Substitutions in a minibinder for a PilT protein domain protein

The target is a PilT protein domain protein from Actinomycetota.

Target sequence, possibly a single domain: MRLLLDTHVVLWQLSGQRQLGDGARAAIAAAEELAFSVVSYAEIGVKAGVGKLTVPDDLDTHVANAGIRMLGLSAAHGLAVAKLPLHHRDPFDRLLIAQAREEGYTLLSADRRVRAYDVPVLDPLT

Starting binder sequence: SDEEFVIIFVLFYIYVTLYADEIGDDELYKKYMKLLKRIAEKYEKNGSYDENDPDFVEIYNAYLEAVKALQ

Computed backbone of the complex, before any changes:
């Protein structure tokens, strides 16, 4: 299983603010690939700029040490987001969904609204 | 280049849609989505983008306003 970690999953790994569920921990351990998107870095930067979250000091070090691949953003991903149905309006989530569909990832996300899309989703809290 | 377009397009997309959604303006959100879709379709067809295209100018000005408003 190739997992694309949503922004909050990685932030929880760093902060320890929420524990990942046993199913999610098992899926991460067995994963063929773990990925974290530049879209999530953009989300962190935008939300930190408006005071909605704090940028973790060791984010890059954690991603590298956890064996998480950095997923870049391609023209195909950008064009795909324009074609998604409007079930959910969060642009960061919609970009992650587009990337997961284009690249064949399972998205690890707690947000119920992403489940409306035709993309495999695992719950990080169970 | 494709990389240049993707960076620009995604920034426009993120900021204008975040702003429209944050202020609860559903009609503005739909307007920006249509505009972004047209820009994407033109790029897909032509392999390039034109900074003087009225659609591009409109979304760029919307982006600038959204950045200021979200700070």
């Amino acid at each position: 299983m190739r997992l694309l970690l949503d922004t909050h999953v990685v932030l929880w790994q760093l902060s320890g603010q929420r524990q990942l569920g046993d199913g999610a921990r098992a899926a991460i351990a067995a994963a063929e690939e773990l990925a974290f998107s530049v879209v999530s870095y953009a989300e962190i930067g935008v939300k930190a700029g408006v005071g909605k979250l704090t940028v973790p000091d060791d984010l890059d070090t954690h991603v590298a040490n956890a064996g998480i691949r950095m997923l870049g953003l391609s023209a195909a991903h950008g064009l795909a987001v324009a074609k998604l149905p409007l079930h959910h309006r969060d642009p960061f989530d919609r970009l992650l969904i587009a990337q997961a569909r284009e690249e064949g990832y399972t998205l690890l996300s707690a947000d119920r609204r992403v489940r409306a899309y035709d993309v495999p989703v695992l719950d990080p809290l169970t | 280049s494709d990389e240049e377009f993707v960076i620009i397009f995604v920034l426009f997309y993120i900021y204008v849609t975040l702003y429209a959604d944050e202020i609860g303006d559903d009609e503005l959100y739909k307007k920006y989505m249509k505009l972004l879709k047209r820009i994407a379709e033109k790029y897909e067809k032509n392999g390039s983008y034109d900074e003087n295209d009225p659609d591009f100018v409109e979304i760029y000005n919307a982006y600038l306003e959204a950045v200021k408003a979200l700070q």

Every structure and every effect on binding described here comes from computation, not experiment.

What does Y29W do to target engagement? The binder's Tyr29, in helix 2, lies against target Leu86 and Arg89.

Prediction: Probably stronger engagement, so this variant becomes the working design. Trp29 touches the same two residues, and its broader ring may cover the leucine and the arginine's hydrocarbon stem more fully.

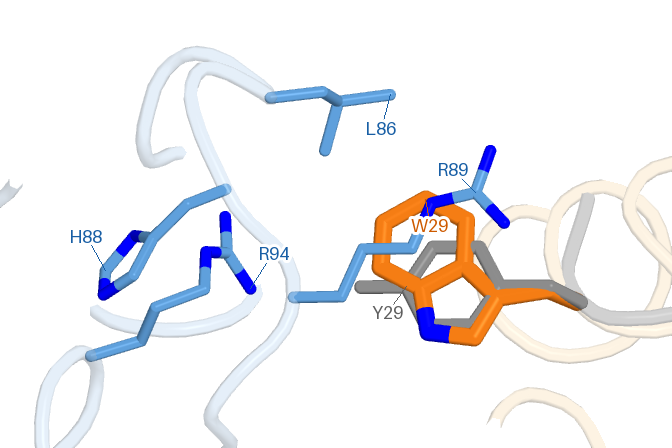
Y29W, with the old side chain gray, the new one orange, and target Leu86, His88, Arg89 and Arg94 blue. These views use one predicted model apiece and draw its polar contacts as dashes; the description keeps to bonds found in a majority of the models.

How does Y15M affect affinity? Tyr15, in binder helix 1, rests on target Val46.

Prediction: It reduces affinity, and Tyr15 stays. Met15 finds no lasting contact, perhaps because a slender, flexible chain covers Val46 less reliably than an aromatic ring.

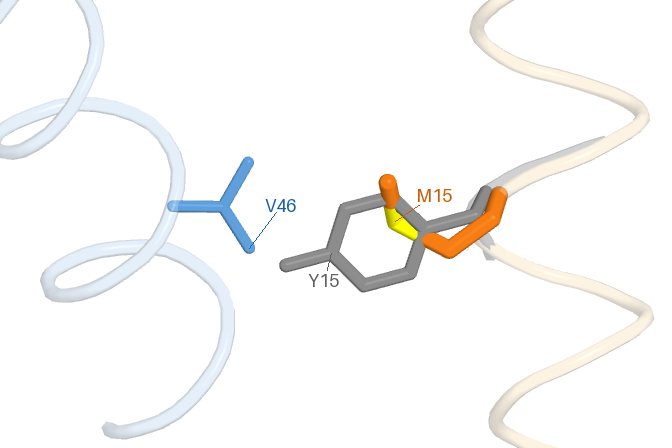
Y15M beside target Val46.

Does F5W reduce the binder's predicted affinity? Phe5, early in helix 1, touches target Leu79.

Prediction: No, affinity seems to increase greatly, and Trp5 joins the working design. It reaches target Ala75 and Gly78 as well as Leu79. Those two small residues probably leave a shallow space on the target helix that suits a wide, flat indole.

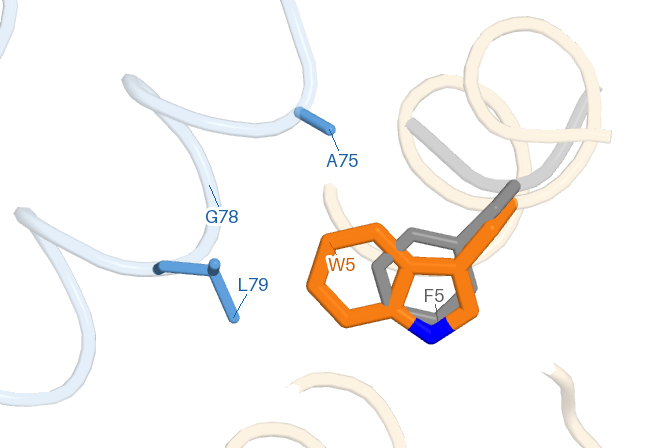
F5W with target Ala75, Gly78 and Leu79.

Is K37L affinity-enhancing, affinity-reducing or neutral? Lys37, in binder helix 2, only grazes target Ala82.

Prediction: Strongly affinity-reducing, so Lys37 stays. Leu37 settles against Ala82, and binder Met33 and Ala40 gain target Leu86 and Leu79, respectively. However, binder Trp5 loses target Gly78 and Leu79, and binder Glu44 loses its salt bridge to target Lys83. The new packing seems to come at the expense of more valuable contacts.

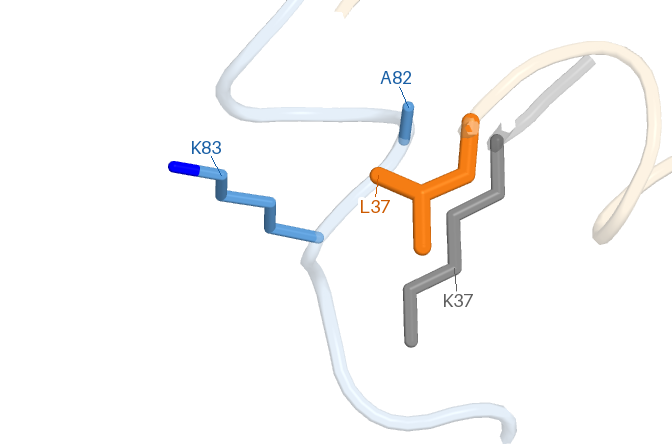
K37L near target Ala82 and Lys83.

With V10P, would the binder hold the target more firmly? Val10, within helix 1, contacts target Leu73 and Leu95.

Prediction: No, far less firmly, and Val10 remains. Pro10 keeps only Leu73, while binder Asp2 leaves target Ala75 and binder Trp5 leaves target Gly78 and Leu79. Proline cannot donate a backbone hydrogen bond, so it probably distorts the start of the helix.

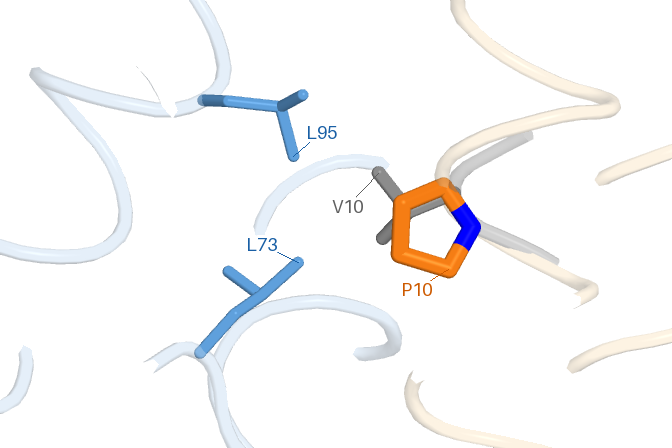
V10P with target Leu73 and Leu95.

Does Y13D compromise binding? Tyr13, in binder helix 1, sits against target Val81 and Pro91 and hydrogen-bonds to Arg94.

Prediction: Yes, severely, and the variant is dropped. Asp13 forms a salt bridge with Arg94 but gives up the nonpolar contacts. Binder Phe9 gains target Val81 and Ala82, and binder Ile14 gains Pro91, while binder Leu18 loses target Pro91 and Phe92. The charge pair apparently cannot repay the cost of placing a carboxylate against a hydrophobic patch.

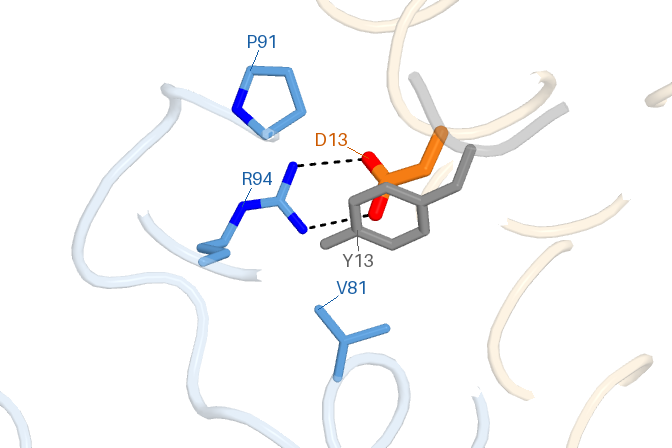
Y13D with target Val81, Pro91 and Arg94.

What consequence does D21S have for engagement? Asp21, late in binder helix 1, brushes target Arg89.

Prediction: Probably weaker engagement, so Asp21 stays. Ser21 makes similarly marginal contact, leaving the result unexplained by contacts alone. Losing a negative charge near the arginine may matter.

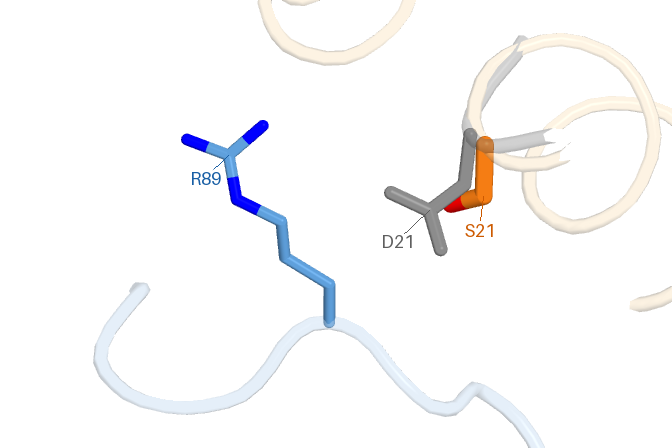
D21S beside target Arg89.

What does T17S do to affinity? Thr17, in binder helix 1, hardly reaches target Pro91.

Prediction: It raises affinity, and Ser17 is carried forward. Ser17 nestles against Pro91, binder Trp29 adds target His88 and Arg94, and binder Met33 meets target Leu86. Removing a methyl group may let both helices sit closer to the target.

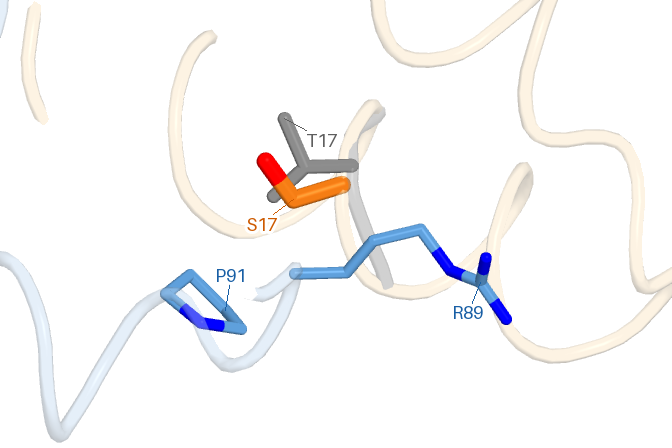
T17S with target Arg89 and Pro91.

Is Y13M/D21V/M33Y predicted to reduce the binder's affinity? In the working design, Tyr13 touches target Val81, Pro91 and Leu95 and hydrogen-bonds to Arg94. Binder Asp21 now forms a salt bridge with target Arg89, and Met33, in binder helix 2, touches target Leu86.

Prediction: Yes, affinity seems to fall sharply, and none of the three is kept. Met13 retains the packing without the hydrogen bond, and Val21 loses the salt bridge. Tyr33 keeps Leu86 and hydrogen-bonds to the backbone of target Leu84, but binder Trp29 loses target His88 and Arg94. Lost charge pairing and crowding could both contribute, and no single substitution can be blamed.

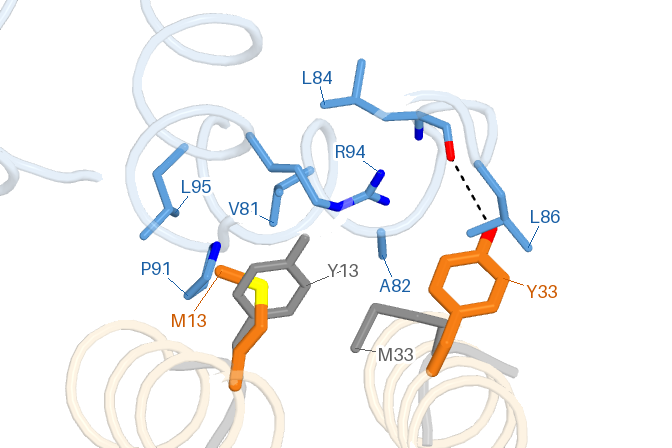
Y13M/M33Y with target residues including Val81, Leu84, Leu86 and Arg94.

Should I14A be classed as enhancing, reducing or neutral? Ile14, in binder helix 1, presses against target Phe92 and Leu95.

Prediction: Strongly affinity-reducing, so Ile14 stays. The variant cannot be placed reliably on the target, leaving its contacts unknown. Alanine is probably too short to fill this hydrophobic site.

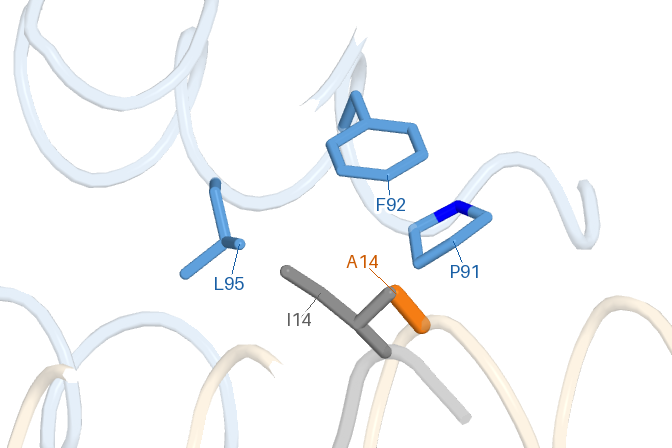
I14A with target Pro91, Phe92 and Leu95.

Would L36F give the binder a firmer hold? Leu36, in helix 2, makes only glancing contact with target Ala82.

Prediction: No, a looser one, and Leu36 remains. Phe36 still only skims Ala82, while binder Ala40 gains target Leu79. These contacts do not explain the decline.

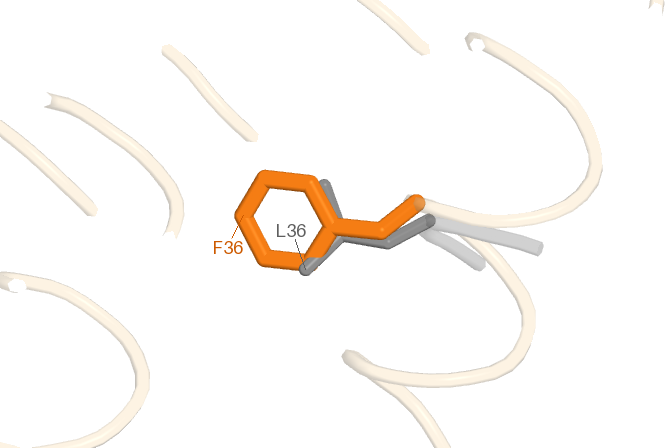
L36F, with no target residue near enough to draw.

Is binding compromised by Y13L? Binder Tyr13 still contacts target Val81, Pro91 and Leu95, with a hydrogen bond to Arg94.

Prediction: No, binding is about the same, and the working design is unchanged. Leu13 keeps just Val81 and Leu95. Binder Phe9 and Lys30 gain target Ala82 and Leu86, respectively, while binder Val6 loses target Leu73. Alongside Y13D, this suggests that nonpolar packing matters more here than a polar link to Arg94.

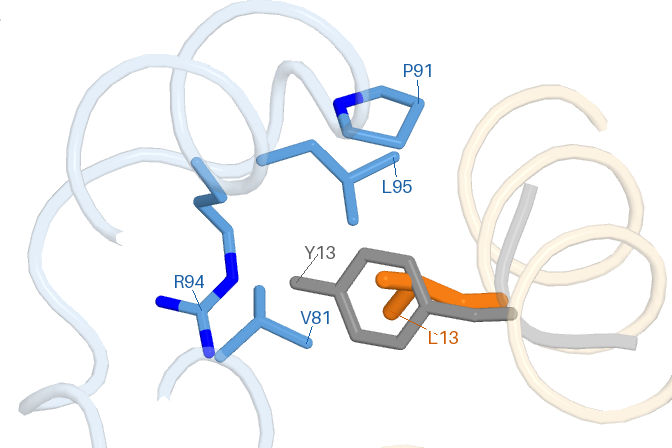
Y13L with target Val81, Pro91, Arg94 and Leu95.

How does engagement respond to Y13L/Y15W/D21E? Along binder helix 1, Tyr13 has the contacts just described, Tyr15 now only brushes target Val46, and Asp21 pairs with target Arg89.

Prediction: Probably stronger engagement, and all three enter the working design. Leu13 touches target Val81 and Leu95, Trp15 lies against Val46, and Glu21 preserves the salt bridge. Binder Phe9 and Lys30 again gain target Ala82 and Leu86, while binder Leu18 loses target Phe92. Since Y13L alone is neutral, the gain may come from Trp15, Glu21 or the combination.

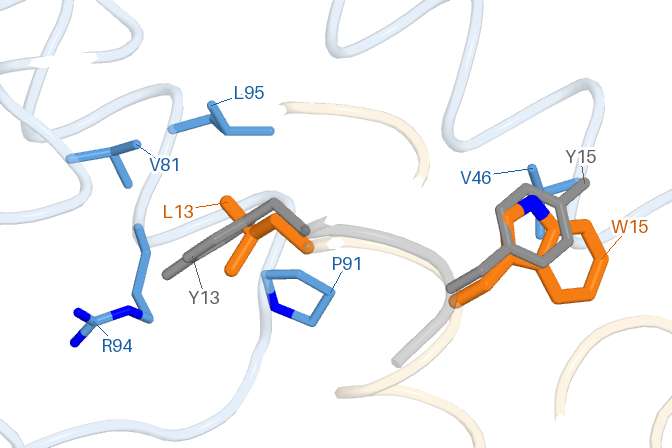
Y13L/Y15W with target residues including Val46, Val81 and Leu95.

Is D25Q/M33I/L36F expected to reduce affinity? Asp25, in a binder loop, has no consistent target partner. In helix 2, Met33 touches target Leu86, and binder Leu36 grazes target Ala82.

Prediction: Yes, affinity seems to drop steeply, and the variant is set aside. No dependable bound arrangement emerges, so contacts offer no explanation. L36F is unfavorable alone in an earlier working design, but its share here is unknown.

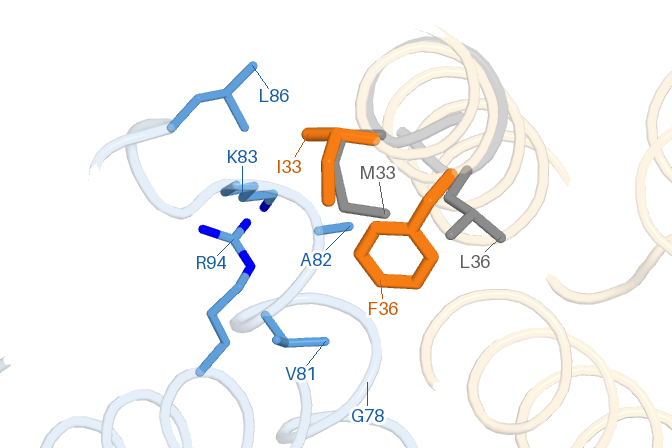
M33I/L36F laid onto the working design's pose, near target Ala82, Leu86 and Arg94.

Is W5Y enhancing, reducing or neutral for affinity? Trp5, in binder helix 1, covers target Ala75, Gly78 and Leu79.

Prediction: Strongly affinity-reducing, so Trp5 stays. Tyr5 holds no stable contact. Because phenylalanine does reach Leu79 in the starting design, ring size may be only part of the reason: tyrosine's hydroxyl may also suit this nonpolar patch poorly.

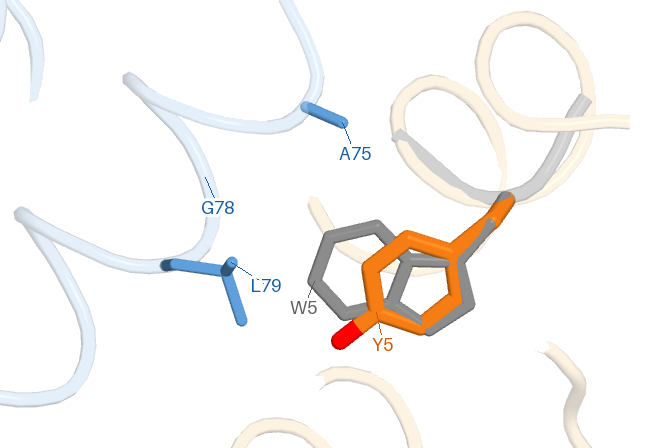
W5Y with target Ala75, Gly78 and Leu79.

Does M33F compromise binding? Met33, in binder helix 2, rests on target Leu86.

Prediction: Yes, badly, and Met33 is retained. Phe33 reaches target Ala82, Leu86 and Arg94, but binder Trp29 loses target His88 and Arg94, and binder Lys30 loses Leu86. Trp29 suffers the same losses in the variant containing Tyr33, suggesting that a rigid ring here crowds its neighbor.

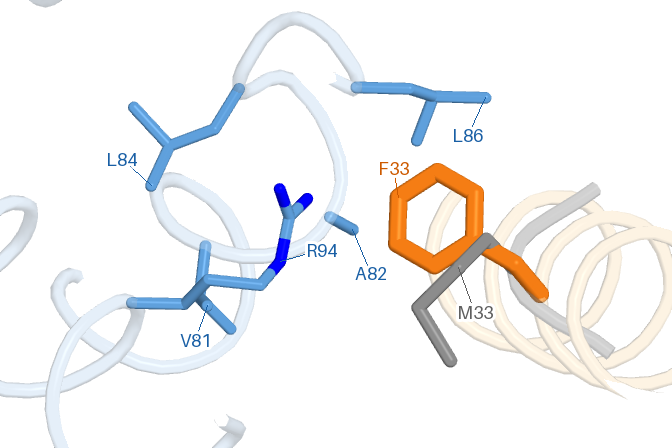
M33F with target residues including Ala82, Leu86 and Arg94.

The best design overall carries F5W/Y13L/Y15W/T17S/D21E/Y29W. It is predicted to bind far better than the start, and its interface is modelled with confidence.

Final sequence: SDEEWVIIFVLFLIWVSLYAEEIGDDELWKKYMKLLKRIAEKYEKNGSYDENDPDFVEIYNAYLEAVKALQ

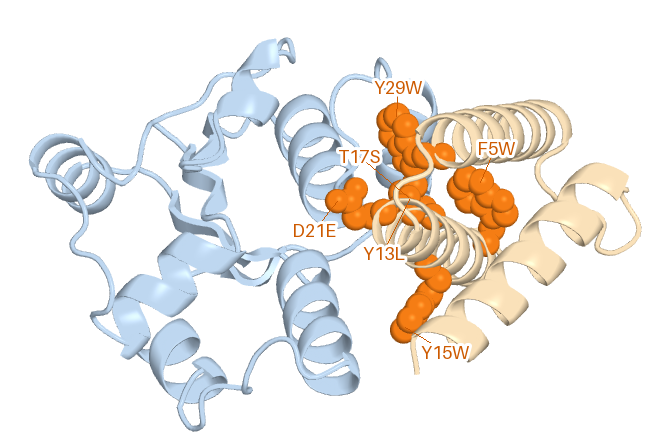
The final complex, with the target pale blue, the binder pale orange and the substituted side chains as orange spheres.

What does this target want from a binder? The predictions favor a largely nonpolar face on binder helix 1. Trp5 covers target Ala75, Gly78 and Leu79, while binder Val10 and Ile14 fill the patch formed by target Leu73, Phe92 and Leu95. Position 13 accepts leucine or tyrosine against target Val81, position 15 seems to prefer an aromatic ring near target Val46, and a small serine at 17 fits against target Pro91.

Along the target loop, the predictions favor an acidic residue at binder position 21 to pair with target Arg89, as binder Asp26 also does. They also favor tryptophan at 29, spanning target Leu86, His88, Arg89 and Arg94, with a flexible methionine beside it at 33. In the binder, they argue against tyrosine at 5, proline at 10, aspartate at 13, alanine at 14, phenylalanine at 33 or 36, and leucine at 37. Added contacts seem a poor trade when they disturb Trp5 or Trp29.